# Shaping a minibinder around a phenylalanine loop

A phenylalanine in a loop of the target, a DUF4843 domain-containing protein from Sphingobacterium, meets side chains from both helices of a 68-residue minibinder. Every structure and binding verdict here comes from a computed prediction, not a measurement.

Target sequence: MKTYISLLAVLISVLFTSCFKDHEEDFYLPDFRIEFQDAVMNTNSPGLSYPILKELRNKAGVQKYQVNLIGGLKDTDQTVKVRIRPESTAKADQHYKLPKGSELVIPANSAFGYFEVEIPELTNTTAVSLVFDLESNDQLKVSANYSTLGLTIRK

Starting binder: QRLIPEPLEDEDGRPYLVVPDATDEQQRIADRMMEAAARVYEGSGNYENVMRTAEEIFDYYYDEYFAQ

Structure prediction before any mutation:
């Protein structure tokens, strides 16, 4: 009995370890993913699935939001589109500008790109919000948890 | 009761993936996932992206190696 149980336990353990079909260097992520660094580093705001970052003020200038390439490096430049959410109350050219458009580039062999938002001189004292998402494309998939940032802009 | 990986840096600055409450075998598997993540960056030195990639690999293989 003891020997039979020990052999069975060893066989089960071997079968369990034999499910290491992905042995050692076989682990991989099936796609490349993109995420905002500030979404990774900050707790989501109450009731939201993304953080609202520190308030931006009058003439704060160009802000750069780092986007991380997860899963490895690409050997070509990668253009990533950014969508401004329609519930945003900030208006383009009034509360913010996009110096490089609603997109960013992750250069070849780089792990990073930067989405740019410029805060110009503001003419209104009312606080407004700007919420934006990374968009997936054929080469890059957005992170399930870290693809959105919120900004508050006020004079 | 999902196991939650915690990426940390050791005294030599190397990233590793701690999985609280994992068995020794499960922890060895997590260590290999971190090594695989490091390899896909080919020594670029960006350990934050290595750590994030290791966490994504962990989630991708979770049911196979860590689910009860």

That residue is target Phe27. Nearby, the target offers acidic side chains and accessible backbone from Leu69 to Gly72. Each candidate below mutates the binder and is compared with the running best from which it is made.

## The Phe27 loop and its flanks

For the p.Glu25Val/p.Arg32Pro variant, predicted binding deteriorates sharply. Binder Glu25 has no lasting contact, but Arg32 hydrogen-bonds to target His23, pairs with Glu24 and rests against Phe27. The variant cannot be placed reliably. Proline removes the charge and may distort the first helix, though its effect cannot be separated from the valine's.

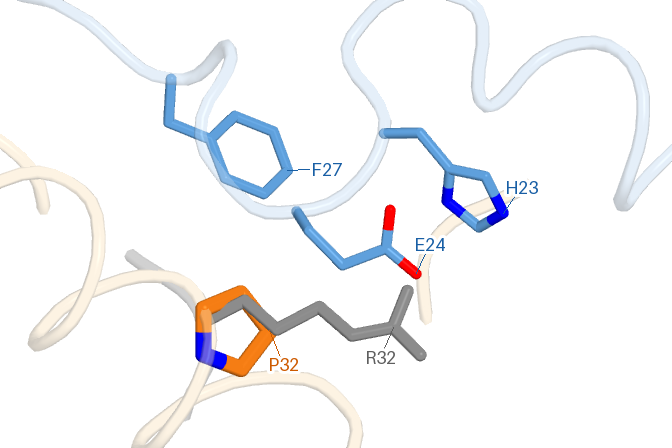
Mutation p.Arg32Pro is overlaid on the earlier pose, with the old side chain gray, the new one orange, and target His23, Glu24 and Phe27 blue. Here and below, any dashes link polar atoms that lie close in one sampled model; the text goes by what most predictions agree on, which may be fewer bonds.

When p.Glu42Arg/p.Asn46Ala/p.Glu56Tyr is introduced, the modelled complex is tighter. Binder Arg42 gains a salt bridge to target Asp75, while Ala46 gives up contact with target Phe112. Binder Tyr56 keeps target Leu29 and trades a salt bridge with Arg33 for packing against it. An aromatic ring plausibly suits both leucine and arginine's long side chain. All three mutations enter the running best.

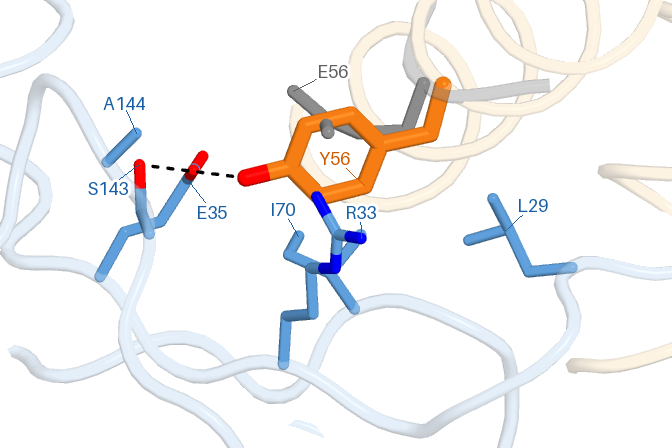
Mutation p.Glu56Tyr appears with target Leu29, Arg33 and Ile70.

## The backbone around Gly71 and the Leu29 patch

The predicted interaction between the target and the p.Tyr41Ala/p.Glu48Leu/p.Tyr65Asn variant suffers greatly. Binder Tyr41 hydrogen-bonds to the backbone of target Leu69 and Gly71 and covers Gly72, Leu73 and Ala111; alanine merely grazes Gly72. Binder Asn65 scarcely reaches target Phe27, Leu48 stays peripheral, and the binder shifts. The loss of the rings is a likely cause.

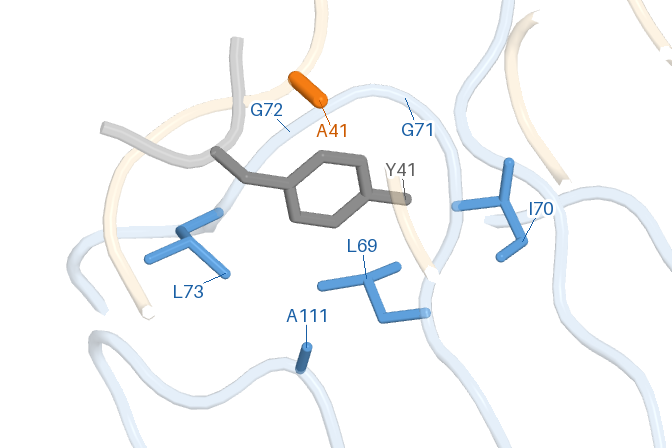
Mutation p.Tyr41Ala appears with target Leu69 through Leu73 and Ala111.

Once p.Arg52Met/p.Tyr56Ile/p.Tyr61Ile is made, the computed interaction is severely undermined, and no dependable pose emerges. In the running best, Arg52 pairs with target Glu35, Tyr56 covers target Leu29 and Arg33, and Tyr61 leans on target Phe27. Aliphatic replacements presumably cannot stand in for this mix of charge and flat rings.

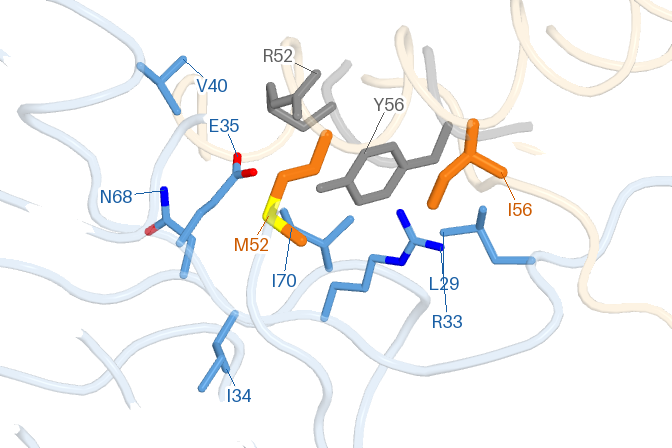
Mutations p.Arg52Met/p.Tyr56Ile are overlaid on the earlier pose beside target Leu29, Arg33, Glu35 and Ile70.

If p.Met33Trp/p.Tyr41Thr/p.Thr53Leu is applied, binding is expected to fall steeply. The variant's placement is uncertain, so only the old contacts offer clues. Tryptophan may crowd target Phe27 where methionine fits, and threonine lacks the reach of binder Tyr41. Leucine has no hydroxyl to replace that of binder Thr53, which hydrogen-bonds to target Gly71's backbone.

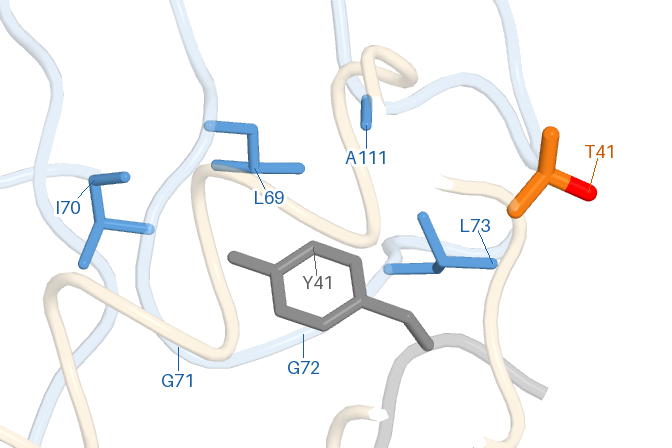
Mutation p.Tyr41Thr is overlaid on the earlier pose beside target Leu69 through Leu73 and Ala111.

For the p.Tyr41Asn/p.Tyr56Asp variant, modelled binding deteriorates greatly. Binder Asn41 only brushes target Leu69 and Gly72, and Asn49 loses its hydrogen bond to target Ala111. Binder Asp56 touches target Leu29 and restores a salt bridge to Arg33, but that apparently cannot make up for the missing tyrosines.

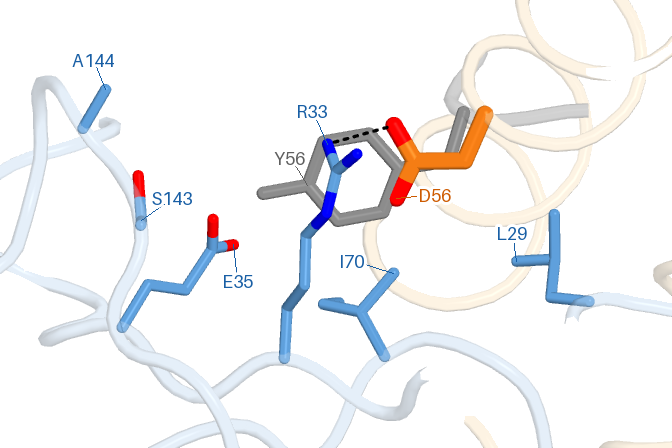
Mutation p.Tyr56Asp appears with target Leu29, Arg33 and Glu35.

## The rim of the interface

When p.Glu35Asp/p.Arg39Val is introduced, the predicted complex is weaker. Neither position holds a steady target contact before or after, so the contacts do not explain this. Both replacements favor helices less than the originals, which might matter in the binder's first helix.

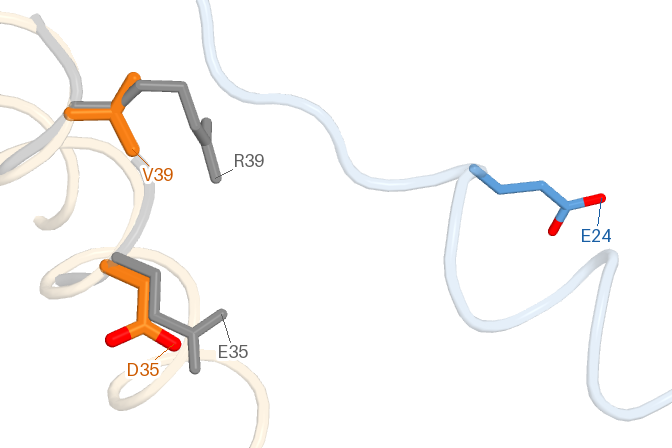
Mutations p.Glu35Asp/p.Arg39Val appear with target Glu24.

The computed interaction between the target and the p.Pro15Leu/p.Glu48Gln variant benefits. Binder position 15 lies in a strand and engages the target with neither side chain. Binder Gln48 sheds a negative charge and skims target Met41 as well as Gln37, while binder Tyr60 gains contact with target Leu29. These small changes leave the cause unclear. Both mutations are carried forward.

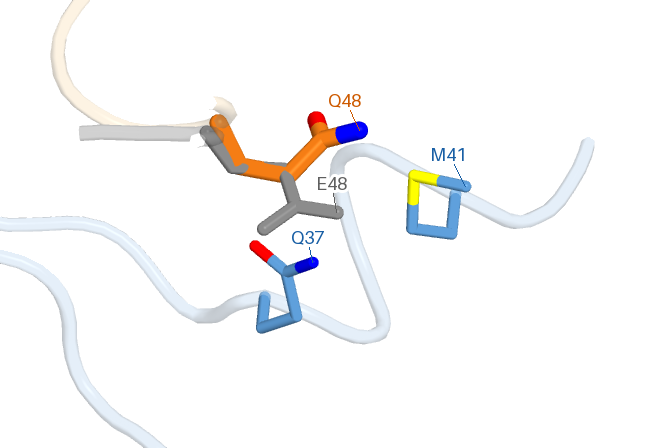
Mutation p.Glu48Gln appears with target Gln37 and Met41.

## Around Phe27 and the glycine loop

Once p.Ala36Gly/p.Tyr61Ser is made, the predicted interaction is badly undermined, leaving no trustworthy pose. Binder Tyr61 lies against target Phe27 and Tyr28 and hydrogen-bonds to the latter's backbone; serine is probably too short for this. Binder Ala36 only grazes target Phe27, but glycine could loosen the first helix.

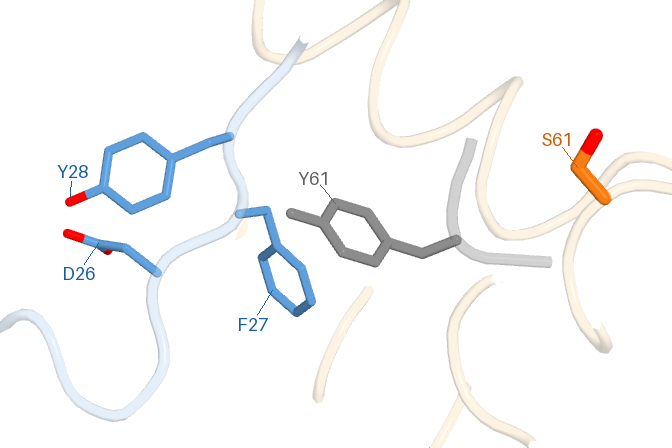
Mutation p.Tyr61Ser is overlaid on the earlier pose beside target Asp26, Phe27 and Tyr28.

If p.Val40Lys/p.Asn49Ser is applied, binding is expected to go up. Binder Val40 simply rests on target Gly72. Lysine hydrogen-bonds to the backbone of target Asp26 and Phe27, lies along Gly71 and forms a main-chain hydrogen bond with Leu73. Its length and amino tip seem suited to linking these stretches. Binder Ser49 keeps the bond to target Leu69 but lets go of Asn68 and Ala111. Elsewhere, binder Arg39 gains a bond to target Glu25's backbone, and binder Tyr56 loses hydrogen bonds to target Asp31 and Arg33. The pair joins the running best.

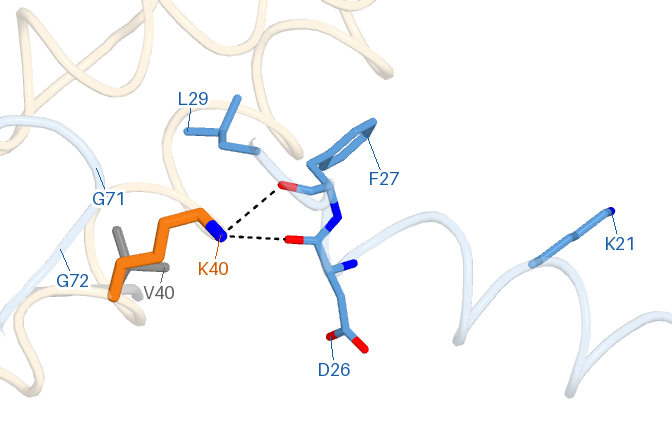
Mutation p.Val40Lys appears with target Asp26, Phe27, Gly71 and Gly72.

For the p.Arg32Lys/p.Met33Leu/p.Tyr41Asn variant, binding is predicted to deteriorate. Binder Lys32 keeps the salt bridge to target Glu25 and adds Asp22, and both Lys32 and Leu33 touch target Phe27. Binder Asn41, however, loses tyrosine's backbone hydrogen bonds and close packing, making it the likeliest liability.

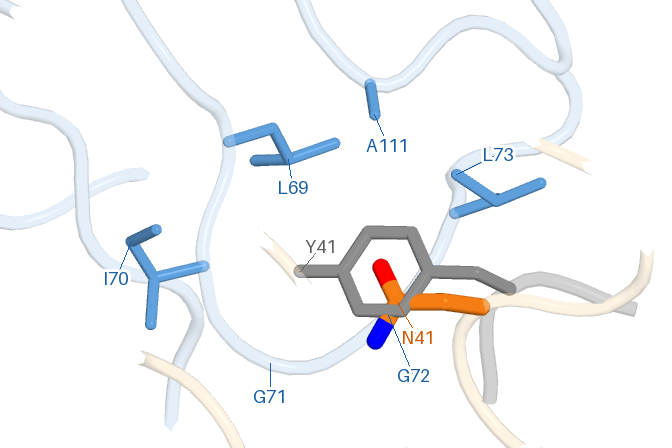
Mutation p.Tyr41Asn appears with target Leu69 through Leu73 and Ala111.

When p.Met33Arg/p.Gln48Glu is introduced, the modelled complex is much weaker. Binder Arg33 abandons methionine's contact with target Phe27, and Glu48 only brushes target Gln37 and Met41. The binder shifts, and its Arg39 and Lys40 lose their bonds to the target backbone from Glu25 to Phe27. Since earlier running bests carry Glu48, a charge beside the phenylalanine is the stronger suspect.

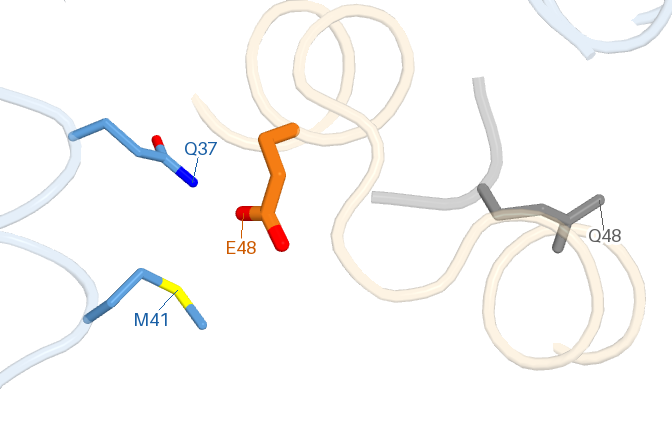
Mutation p.Gln48Glu appears with target Gln37 and Met41, the old binder overlaid on the new pose.

## The surface from Leu29 to Arg33

The predicted interaction between the target and the p.Arg39Tyr/p.Tyr56His variant suffers. In the running best, Tyr56 spans target Leu29, Pro30, Arg33 and Ile70 and bonds to Asp31's backbone. The smaller histidine keeps only Leu29 and Arg33, hydrogen-bonding to the latter. Binder Tyr39 swaps the bond to target Glu25 for packing against Glu24, and binder Lys40 loses target Asp26, so either mutation could contribute.

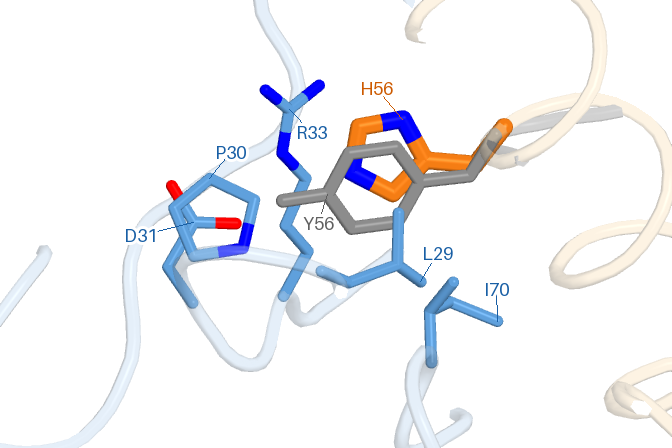
Mutation p.Tyr56His appears with target Leu29, Pro30, Asp31, Arg33 and Ile70.

Once p.Arg39Tyr/p.Tyr56Ile is made, the computed interaction is undermined. Isoleucine retains target Leu29, Arg33 and Ile70 but misses Pro30 and Asp31, suggesting that hydrophobicity alone is not enough. Binder Tyr39 finds no lasting partner, while binder Lys40 and Tyr61 lose their bond to target Asp26 and packing against target Tyr28, respectively.

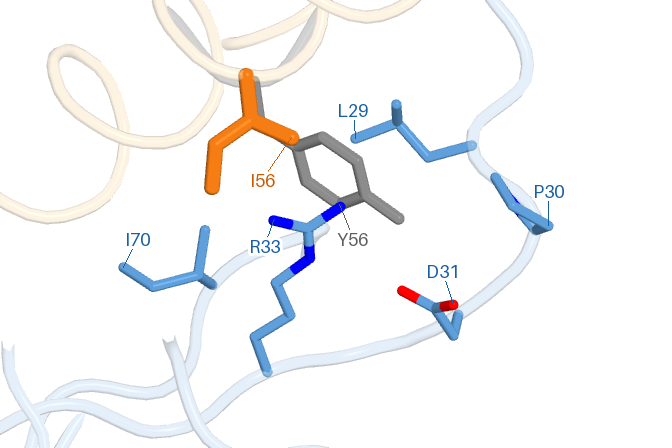
Mutation p.Tyr56Ile appears with target Leu29, Pro30, Asp31, Arg33 and Ile70.

If p.Tyr41Thr/p.Tyr56Lys is applied, binding is expected to drop sharply. Binder Thr41 loses the backbone hydrogen bonds and just skims target Gly72 and Leu73. Binder Lys56 keeps much of the packing and pairs with target Asp31, but sits near the like charge of target Arg33. New contacts elsewhere, including binder Ala46 against target Phe112, apparently do not compensate.

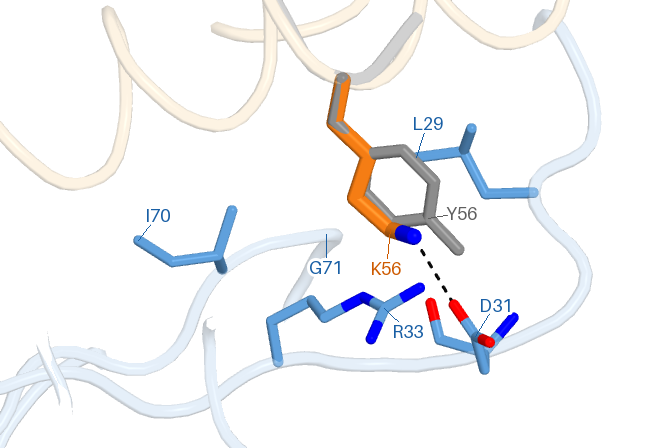
Mutation p.Tyr56Lys appears with target Leu29, Asp31 and Arg33, the old binder overlaid on the new pose.

For the p.Arg39Leu/p.Arg52Ser/p.Tyr56Arg variant, predicted binding deteriorates. Binder Leu39 drops the bond to target Glu25. Binder Ser52 replaces the salt bridge to target Glu35 with a hydrogen bond and loses target Val40 and Tyr146. Binder Arg56 pairs with target Asp31 but approaches target Arg33, where repulsion may offset that gain.

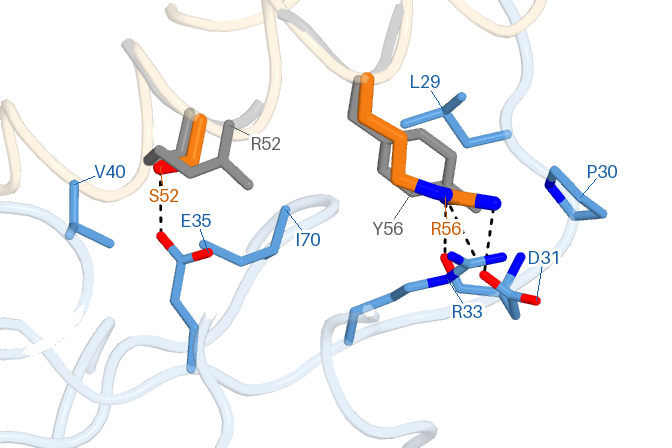
Mutations p.Arg52Ser/p.Tyr56Arg appear with target Leu29, Asp31, Arg33, Glu35 and Ile70.

## The whole interface

The overall best carries p.Pro15Leu/p.Val40Lys/p.Glu42Arg/p.Asn46Ala/p.Glu48Gln/p.Asn49Ser/p.Glu56Tyr. It is predicted to bind far better than the start, with a confidently modelled interface.

Final binder: QRLIPEPLEDEDGRLYLVVPDATDEQQRIADRMMEAAARKYRGSGAYQSVMRTAEYIFDYYYDEYFAQ

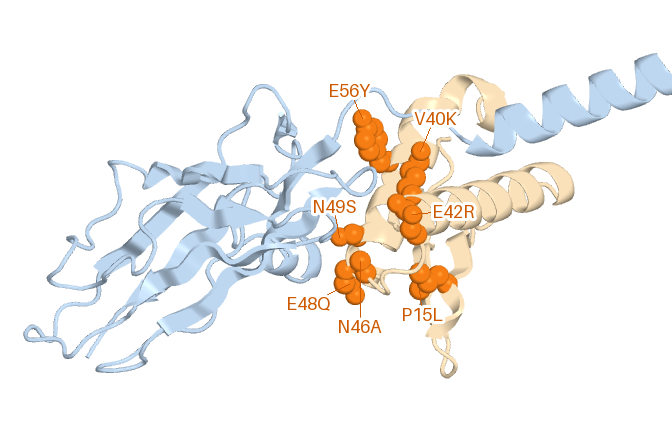
The final complex shows the target in pale blue and the binder in pale orange, with side chains that differ from the start as orange spheres.

Because the mutations come in groups, preferences at single positions remain inferences. The predictions favor a nonpolar and aromatic cradle for target Phe27, built from binder Met33, Ala36, Ile57, Tyr61 and Tyr65. They favor side chains that reach the target's backbone: tyrosine at binder position 41, lysine at 40, and small hydroxyl-bearing residues at 49 and 53. Tyrosine at 56 suits the patch around target Leu29, while arginines at 32 and 39 engage target Glu25, and another at 52 pairs with target Glu35.

The predictions disfavor shrinking binder Tyr41 or Tyr61, placing a charge at 33, exchanging Tyr56 for a smaller or charged residue, and putting proline or glycine into the first helix.